Designing a minibinder for a UPF0175 family protein

The binder covers a surface of the target where a short exposed strand runs between two helical regions, with hydrophobic side chains along the middle and charged ones around the rim. The target is a UPF0175 family protein from Chloroflexota, possibly a single domain of it, and the binder has 70 residues.

Target sequence: MSSTHLELSAEWVNVLRPLADRSLDSFVKELAVLELYRRHLVSGGKAAELLGMERFEFIRYASRLGIPFMDMSPEEMADEAALVQTLR

Starting binder: MDKEEYKETILAIEKGEAFIKKFFPDYKIKSVTVILNFGPDIPPPESDNVILMRIGDIILYFEVEEKEEQ

Structure prediction before any mutation:
């Protein structure tokens, strides 16, 4: 199996390195996955898979960061069945 | 909190409890904290054992713990 390398310019590294509490690649990967999850573009289960975390562990971690497991408008509340698959 | 807001809050809590039961069946709810938040930012909980939910303007922090075996 091959992987894709992401190259970051020095400008990016200068901003990100002081903020990272781990390797830069792990830090950037986590930020990307968290943003995808926050936007409902990936499920909590998929986000956890991408980060190598247990599903429940990820959902609690995201909650600790202020990212809700369920983020529902009143209209979406009425259509609960459509939302259940996205929450998996 | 007027009567309509109270009823909306109770319904939100019940919905959130149902989701906890469905998606986290091995956990029980120790407490729920209700925050009426009118801004775009969701304040983060202070604890690691919280599942955060948002329903409209209602923020719910469900503190959970693993169920004891029988």
């Amino acid at each position: 199996m091959s992987s894709t390398h992401l190259e970051l310019s020095a400008e990016w590294v200068n901003v990100l390195r002081p903020l990272a509490d781990r390797s830069l690649d792990s830090f950037v990967k986590e930020l990307a996955v968290l943003e995808l999850y926050r936007r409902h573009l990936v499920s909590g289960g998929k986000a956890a898979e991408l980060l190598g975390m247990e599903r429940f562990e990820f959902i609690r971690y995201a909650s600790r960061l202020g990212i809700p497991f369920m983020d529902m408008s009143p209209e979406e509340m009425a259509d609960e069945a459509a939302l259940v698959q996205t929450l998996r | 909190m007027d009567k309509e807001e109270y009823k909306e809050t109770i319904l939100a809590i019940e919905k959130g409890e149902a989701f906890i039961k469905k998606f986290f069946p091995d956990y029980k709810i120790k407490s729920v904290t209700v925050i009426l938040n009118f801004g775009p930012d969701i304040p983060p909980p202070e604890s690691d054992n919280v599942i955060l939910m948002r329903i409209g303007d209602i923020i719910l922090y469900f503190e959970v713990e693993e169920k004891e075996e029988q």

All structures here are computed, and so is every verdict on whether a swap strengthens, weakens or maintains binding; nothing is measured.

At the start, the binder's second strand pairs with the target's backbone from F69 to M72. Its first helix lies against target M77 and E80, and the loop before that second strand reaches target R64. Each trial alters the running best and is compared with it. Swaps always refer to binder positions.

1. Is E to K at position 14 expected to enhance or reduce affinity? Neither: the variant comes out about level, and the running best stays. Binder E14, in the first helix, has no steady contact with the target, so reversing its charge may cost little. The variant's placement on the target is uncertain, however, which makes the tie tentative.

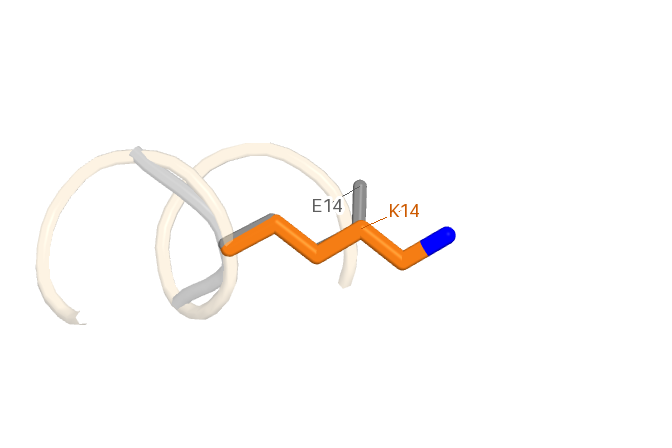
E to K at position 14, overlaid on the earlier pose, with the old side chain gray and the new one orange; target residues, blue in these close-ups, are too distant to appear here. Dashes in these pictures mark polar contacts in a single prediction; some don't hold up in repeat predictions, and the text doesn't count them.

2. Should S to K at position 47 be avoided? No, it boosts predicted binding and becomes the running best. The loop serine only grazes target R64, whereas the lysine forms a hydrogen bond with it involving the backbone. Binder N49 also gains a hydrogen bond to target R60, and binder V50 a backbone one to target S63. Since lysine and arginine are both positive, the benefit probably comes from a better-seated loop.

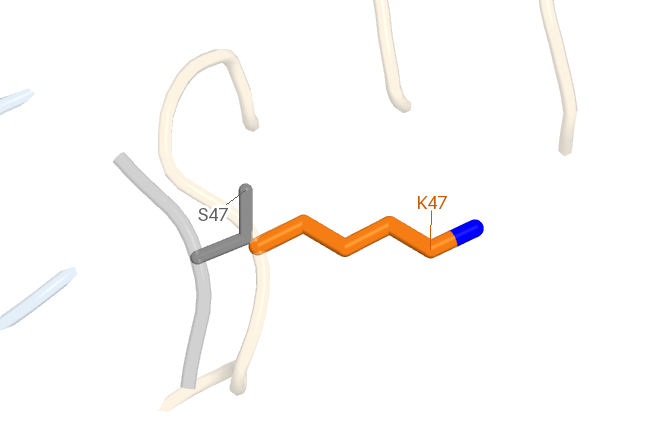
S to K at position 47, with no target residue near enough to draw.

3. Can the variant with L to R at position 52 out-bind the running best? No, it is predicted to fall far short. In the second strand, binder L52 nestles against target S63, G66, I67 and P68, while its backbone hydrogen-bonds to target S63 and F69. The arginine variant cannot be placed reliably. A long, charged side chain probably suits this snug, largely nonpolar niche poorly.

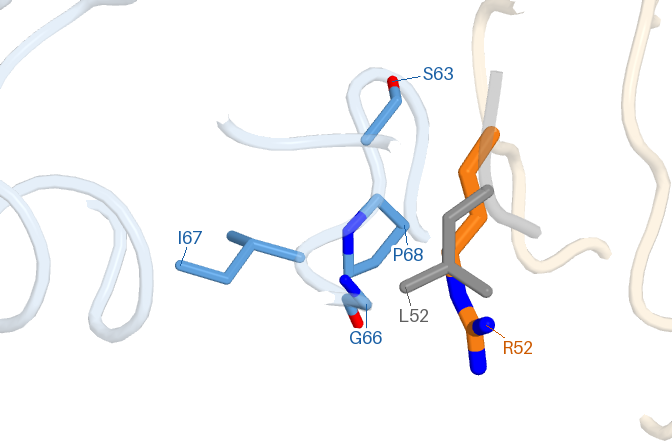
L to R at position 52, beside target S63, G66, I67 and P68.

4. Are L to H at position 52 and R to D at position 54 expected to enhance or reduce affinity? To reduce it sharply, leaving no dependable binding pose. Histidine brings a polar ring to the leucine's niche. Binder R54 pairs its backbone with target M70 and M72 and forms a salt bridge with target D71, which aspartate would tend to repel. Either swap could be responsible.

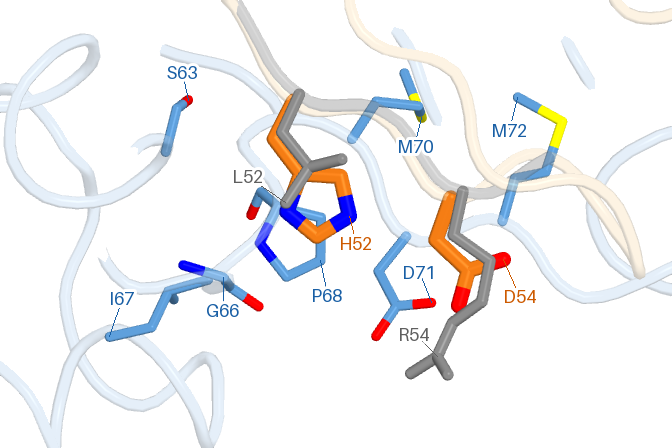
L to H at position 52 and R to D at position 54, overlaid on the earlier pose near target S63, P68 and D71.

5. Should L to Y at position 52 with M to Y at position 53 be avoided? Yes, predicted binding drops steeply. Binder L52 normally fills its niche by target I67 and P68, and binder M53 rests against target M70. With tyrosines there, the model finds no convincing arrangement. Bulky rings may crowd the paired strands, though their separate effects are unknown.

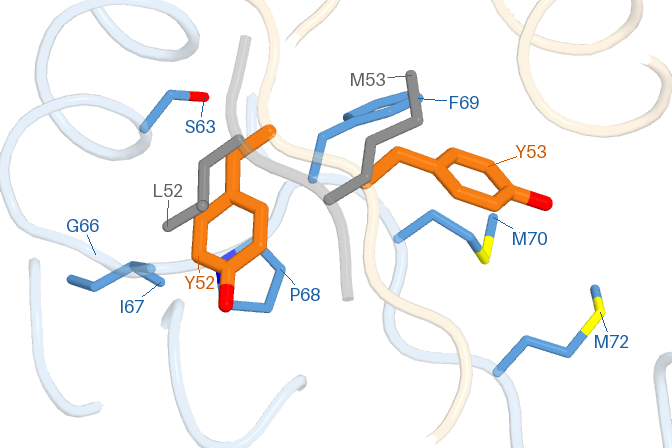
L to Y at position 52 and M to Y at position 53, along target S63 and G66 through M70.

6. Can a variant with L to I at position 11 and L to A at position 52 out-bind the running best? No, its computed binding is far weaker and its pose uncertain. Binder L11, in the first helix, touches target M77, and isoleucine keeps similar chemistry. Alanine would leave much of the L52 niche empty, making it the likelier cause, although this pair cannot prove it.

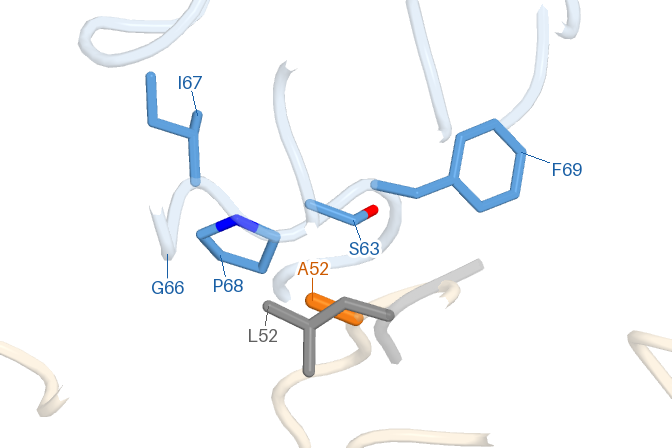
L to A at position 52, facing target S63, G66, I67, P68 and F69.

7. Are K to I at position 22 and F to E at position 24 expected to enhance or reduce affinity? To reduce it. Binder K22 just brushes target V84, and the isoleucine makes no lasting contact. Binder F24, just past the first helix, lies against target F56, I59 and F69. Glutamate keeps F56 and gains a salt bridge to target R55, but gives up I59 and F69; binder F23 loses target F69 too. The new charge pair seems not to repay the lost hydrophobic contact, though position 22 may contribute.

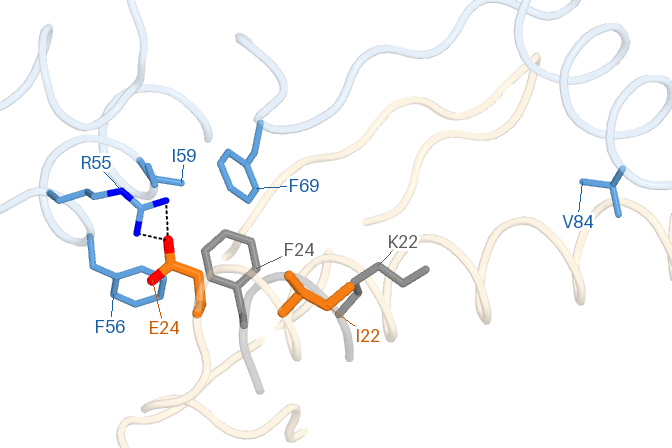
K to I at position 22 and F to E at position 24, with target R55, F56, I59, F69 and V84.

8. Should K to W at position 47 be avoided? Yes, modelled binding drops. The lysine takes part in the loop's backbone hydrogen bond with target R64, and the tryptophan variant has no trustworthy pose. A large aromatic ring may unsettle the loop, but the contacts give no firm explanation.

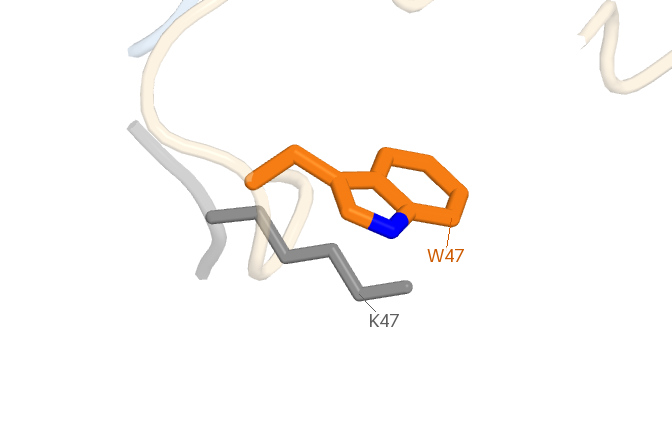
K to W at position 47, with no target residue within drawing range.

9. Can the variant with D to I at position 48 out-bind the running best? No, it is expected to fall short. Binder D48, in the same loop, forms a salt bridge with target R64. Isoleucine cannot pair with a charge, and the variant's position becomes uncertain. This arginine-rich edge of the target appears to prefer an acidic partner here.

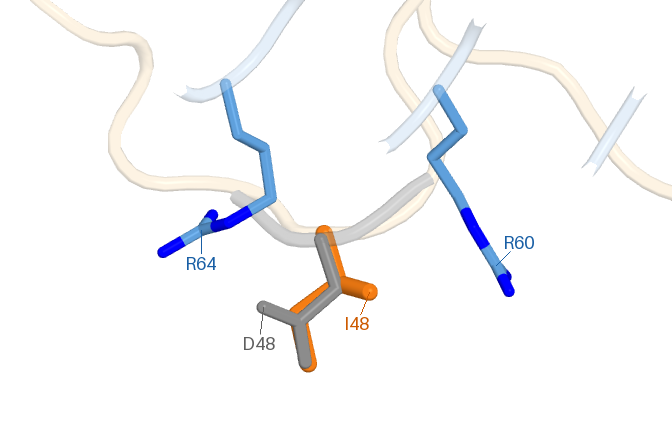
D to I at position 48, near target R60 and R64.

10. Are K to R at position 15 and F to Y at position 24 expected to enhance or reduce affinity? To reduce it greatly, with no reliable pose remaining. Binder K15, in the first helix, touches target M77 and forms a salt bridge with target E80, while binder F24 sits against target F56, I59 and F69. Arginine keeps the charge but is bulkier, and tyrosine adds a hydroxyl to a greasy patch. Either could spoil the fit.

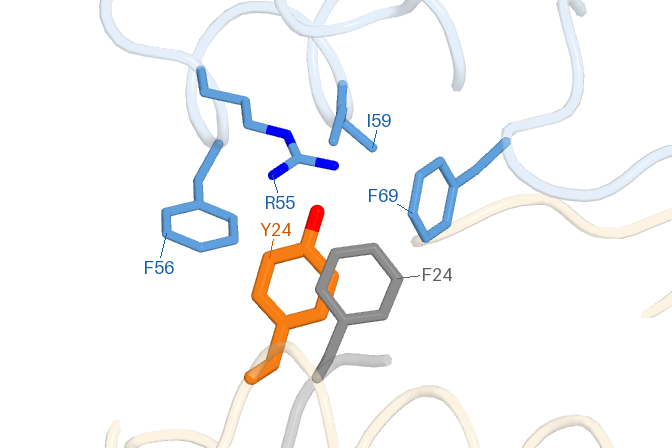
F to Y at position 24, among target R55, F56, I59 and F69.

11. Should L to K at position 11 be avoided? No, predicted binding improves, and this becomes the running best. The leucine touches target M77, whereas the lysine holds no steady contact in this model. The contacts do not explain the gain.

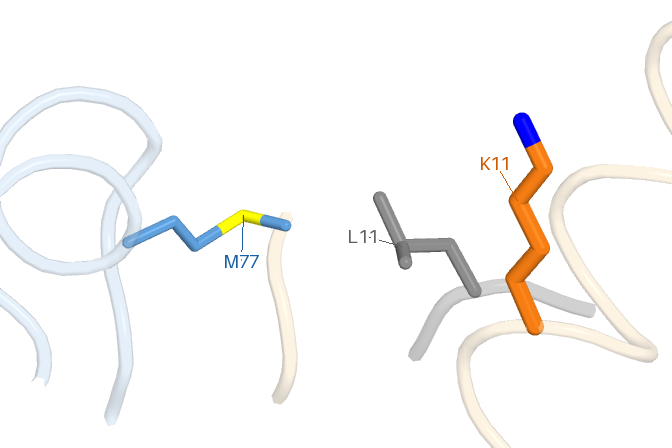
L to K at position 11, near target M77.

12. Can the variant with F to L at position 23 out-bind the running best? No, the prediction puts it behind. Leucine, at the end of the first helix, keeps the backbone hydrogen bond to target R55 and the contact with target F69, and adds target L87. Binder K15 and F19 both trade target M72 for M77, and F19 also reaches target L83. The smaller side chain may let the helix shift into a less favorable position.

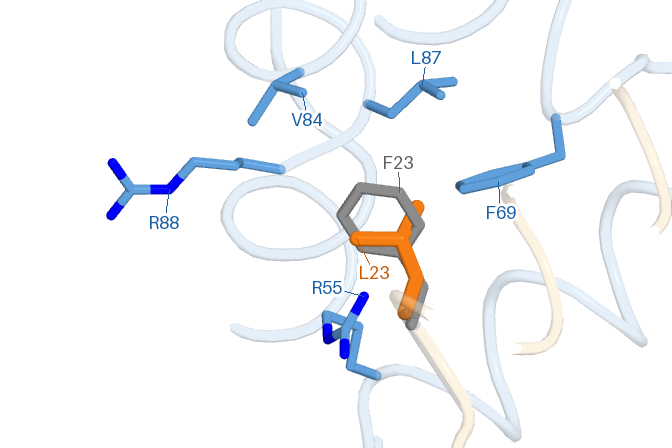
F to L at position 23, with target R55, F69, V84, L87 and R88.

13. Are F to M at position 24 and P to F at position 45 expected to enhance or reduce affinity? To reduce it by a wide margin, and the pose is left in doubt. Methionine removes the ring that meets target F56, I59 and F69. Phenylalanine replaces a compact, rigid loop proline lying against target S63 and R64. Both are plausible causes.

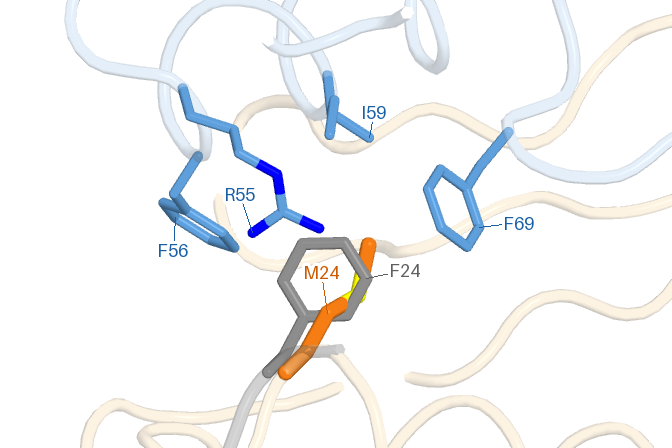
F to M at position 24, overlaid on the earlier pose beside target R55, F56, I59 and F69.

14. Should R to S at position 54 be avoided? Yes, computed binding falls. Serine preserves the backbone pairing with target M70 and M72 and touches target P68 and D71, but the arginine's salt bridge to D71 is gone. With the strands still paired, the missing charge is the likely cost.

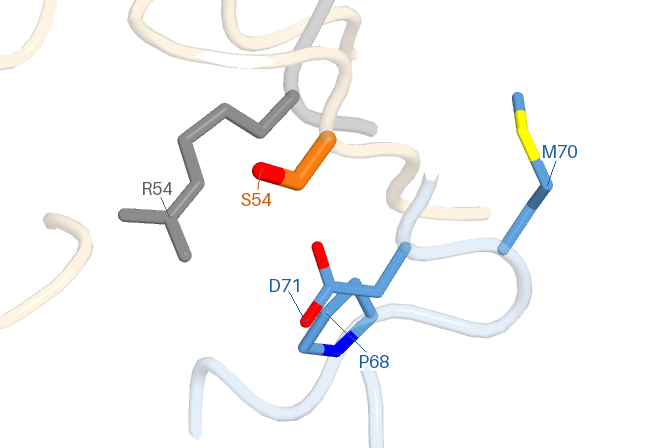
R to S at position 54, opposite target P68, M70 and D71.

15. Can a variant with P to M at position 45 and R to D at position 54 out-bind the running best? No, it is predicted to trail badly and has no credible pose. Methionine may loosen the loop where the proline meets target S63 and R64. Aspartate replaces the salt bridge to target D71 with like charges. That fits the serine result, although the proline swap may share the blame.

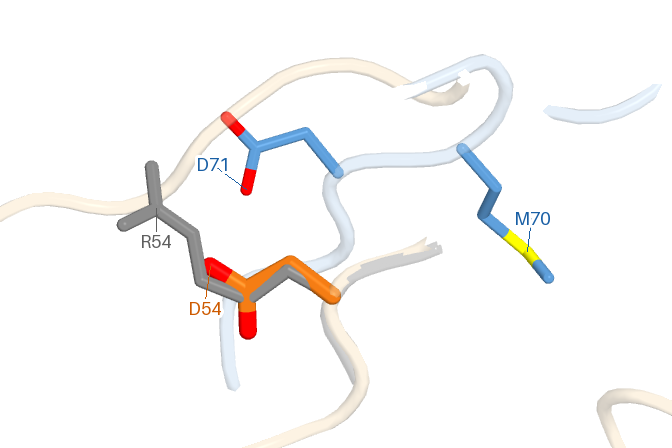
R to D at position 54, overlaid on the earlier pose near target M70 and D71.

16. Are K to V at position 15 and I to F at position 55 expected to enhance or reduce affinity? To enhance it, and both swaps enter the running best. Valine gives up the lysine's salt bridge to target E80 and contact with target M72, settling against target M77, E80 and A81. In the second strand, phenylalanine keeps the isoleucine's contacts with target M70 and M77 and adds M72. Elsewhere, binder F19, F23 and R54 gain contacts, while binder I42 and P45 lose some. Better hydrophobic cover of the target's methionines may explain the gain, but neither swap can be credited alone.

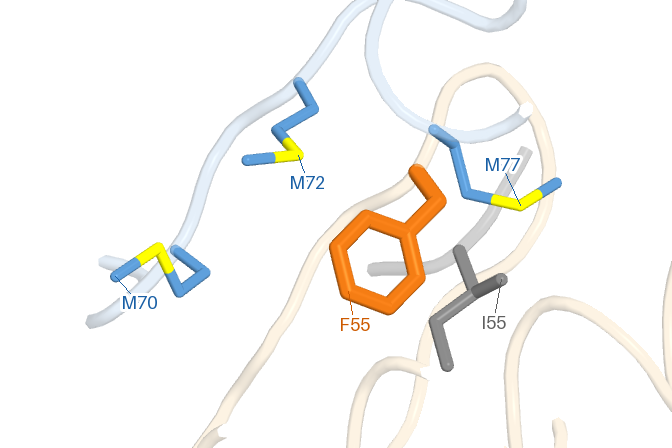
I to F at position 55, alongside target M70, M72 and M77.

17. Should T to E at position 33 be avoided? No, it raises predicted binding and is carried forward as the running best. Neither residue at this first-strand position holds a steady contact with the target. Binder D48 gains a backbone hydrogen bond to target R60, while binder N49 no longer leans against that arginine. Any effect seems indirect, and its cause is unclear.

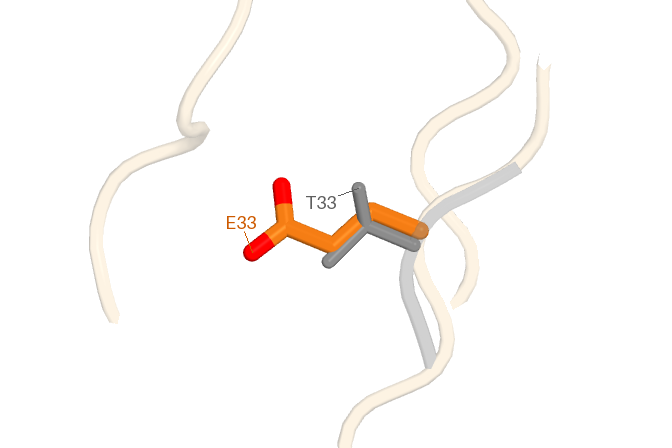
T to E at position 33, with no target residue close enough to show.

18. Can the variant with A to Y at position 12 out-bind the running best? No, it is modelled as weaker. Both residues touch target M77 from the first helix. With tyrosine, however, binder K11 loses the contacts it has by now made with target M77 and A81, and binder E14 loses a hydrogen bond to target Q85. Binder P45 and N49 regain contacts with target S63 and R60, respectively. The large ring may push the helix away.

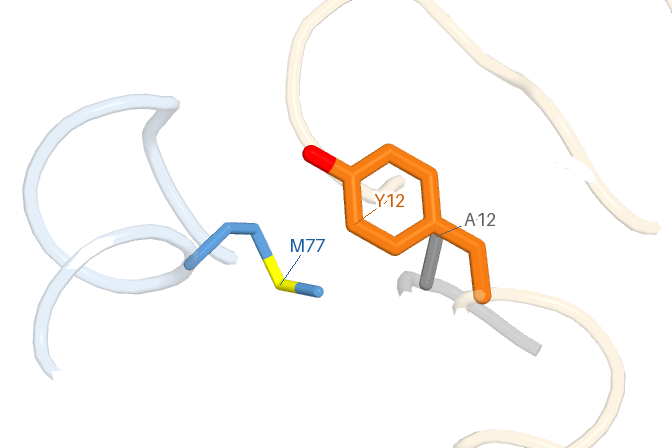
A to Y at position 12, next to target M77.

19. Is G to E at position 56 expected to enhance or reduce affinity? To reduce it. Like the glycine just past the second strand, glutamate keeps the backbone pairing with target M72. It also touches target P74, but binder A12 loses target M77. Glycine's small size and backbone freedom may suit this turn better.

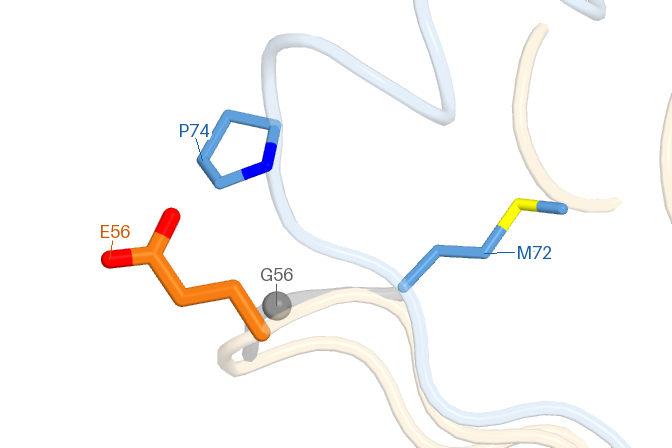
G to E at position 56, beside target M72 and P74.

The best design overall comes from trial 17 and is predicted to bind far better than the start, with a confidently modelled interface. It carries L to K at position 11, K to V at position 15, T to E at position 33, S to K at position 47 and I to F at position 55.

Final binder: MDKEEYKETIKAIEVGEAFIKKFFPDYKIKSVEVILNFGPDIPPPEKDNVILMRFGDIILYFEVEEKEEQ

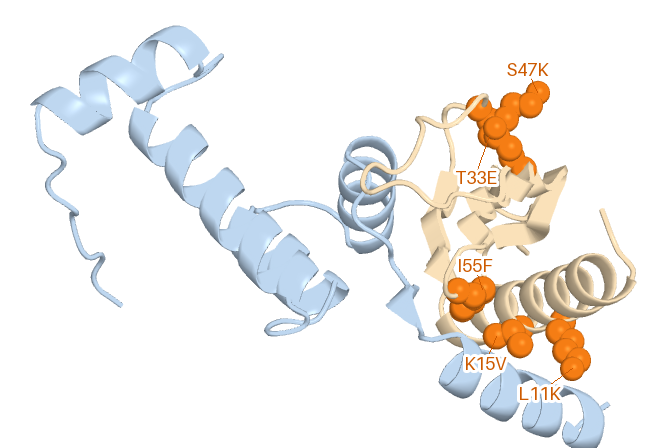
The final complex, with the target pale blue, the binder pale orange and side chains that differ from the start as orange spheres.

What does this target want from a binder? The predictions favor a strand paired with target F69 through M72, with leucine at binder position 52 in the niche by target S63 and P68, arginine at 54 facing target D71, and glycine at 56. They favor phenylalanines at binder positions 23 and 24 over the hydrophobic patch around target F69, although 24 is only ever changed alongside another position. Near target M77, they favor a small residue at binder position 12 and the hydrophobic pairing of valine at 15 with phenylalanine at 55. Target R60 and R64 are best met by a loop with aspartate at 48 and lysine at 47. Lysine at 11 and glutamate at 33 also help in the models, for unclear reasons.

The predictions argue against replacing binder L52, removing the charge at 48 or 54, putting polar groups at 24, or adding large rings at 12 or 47.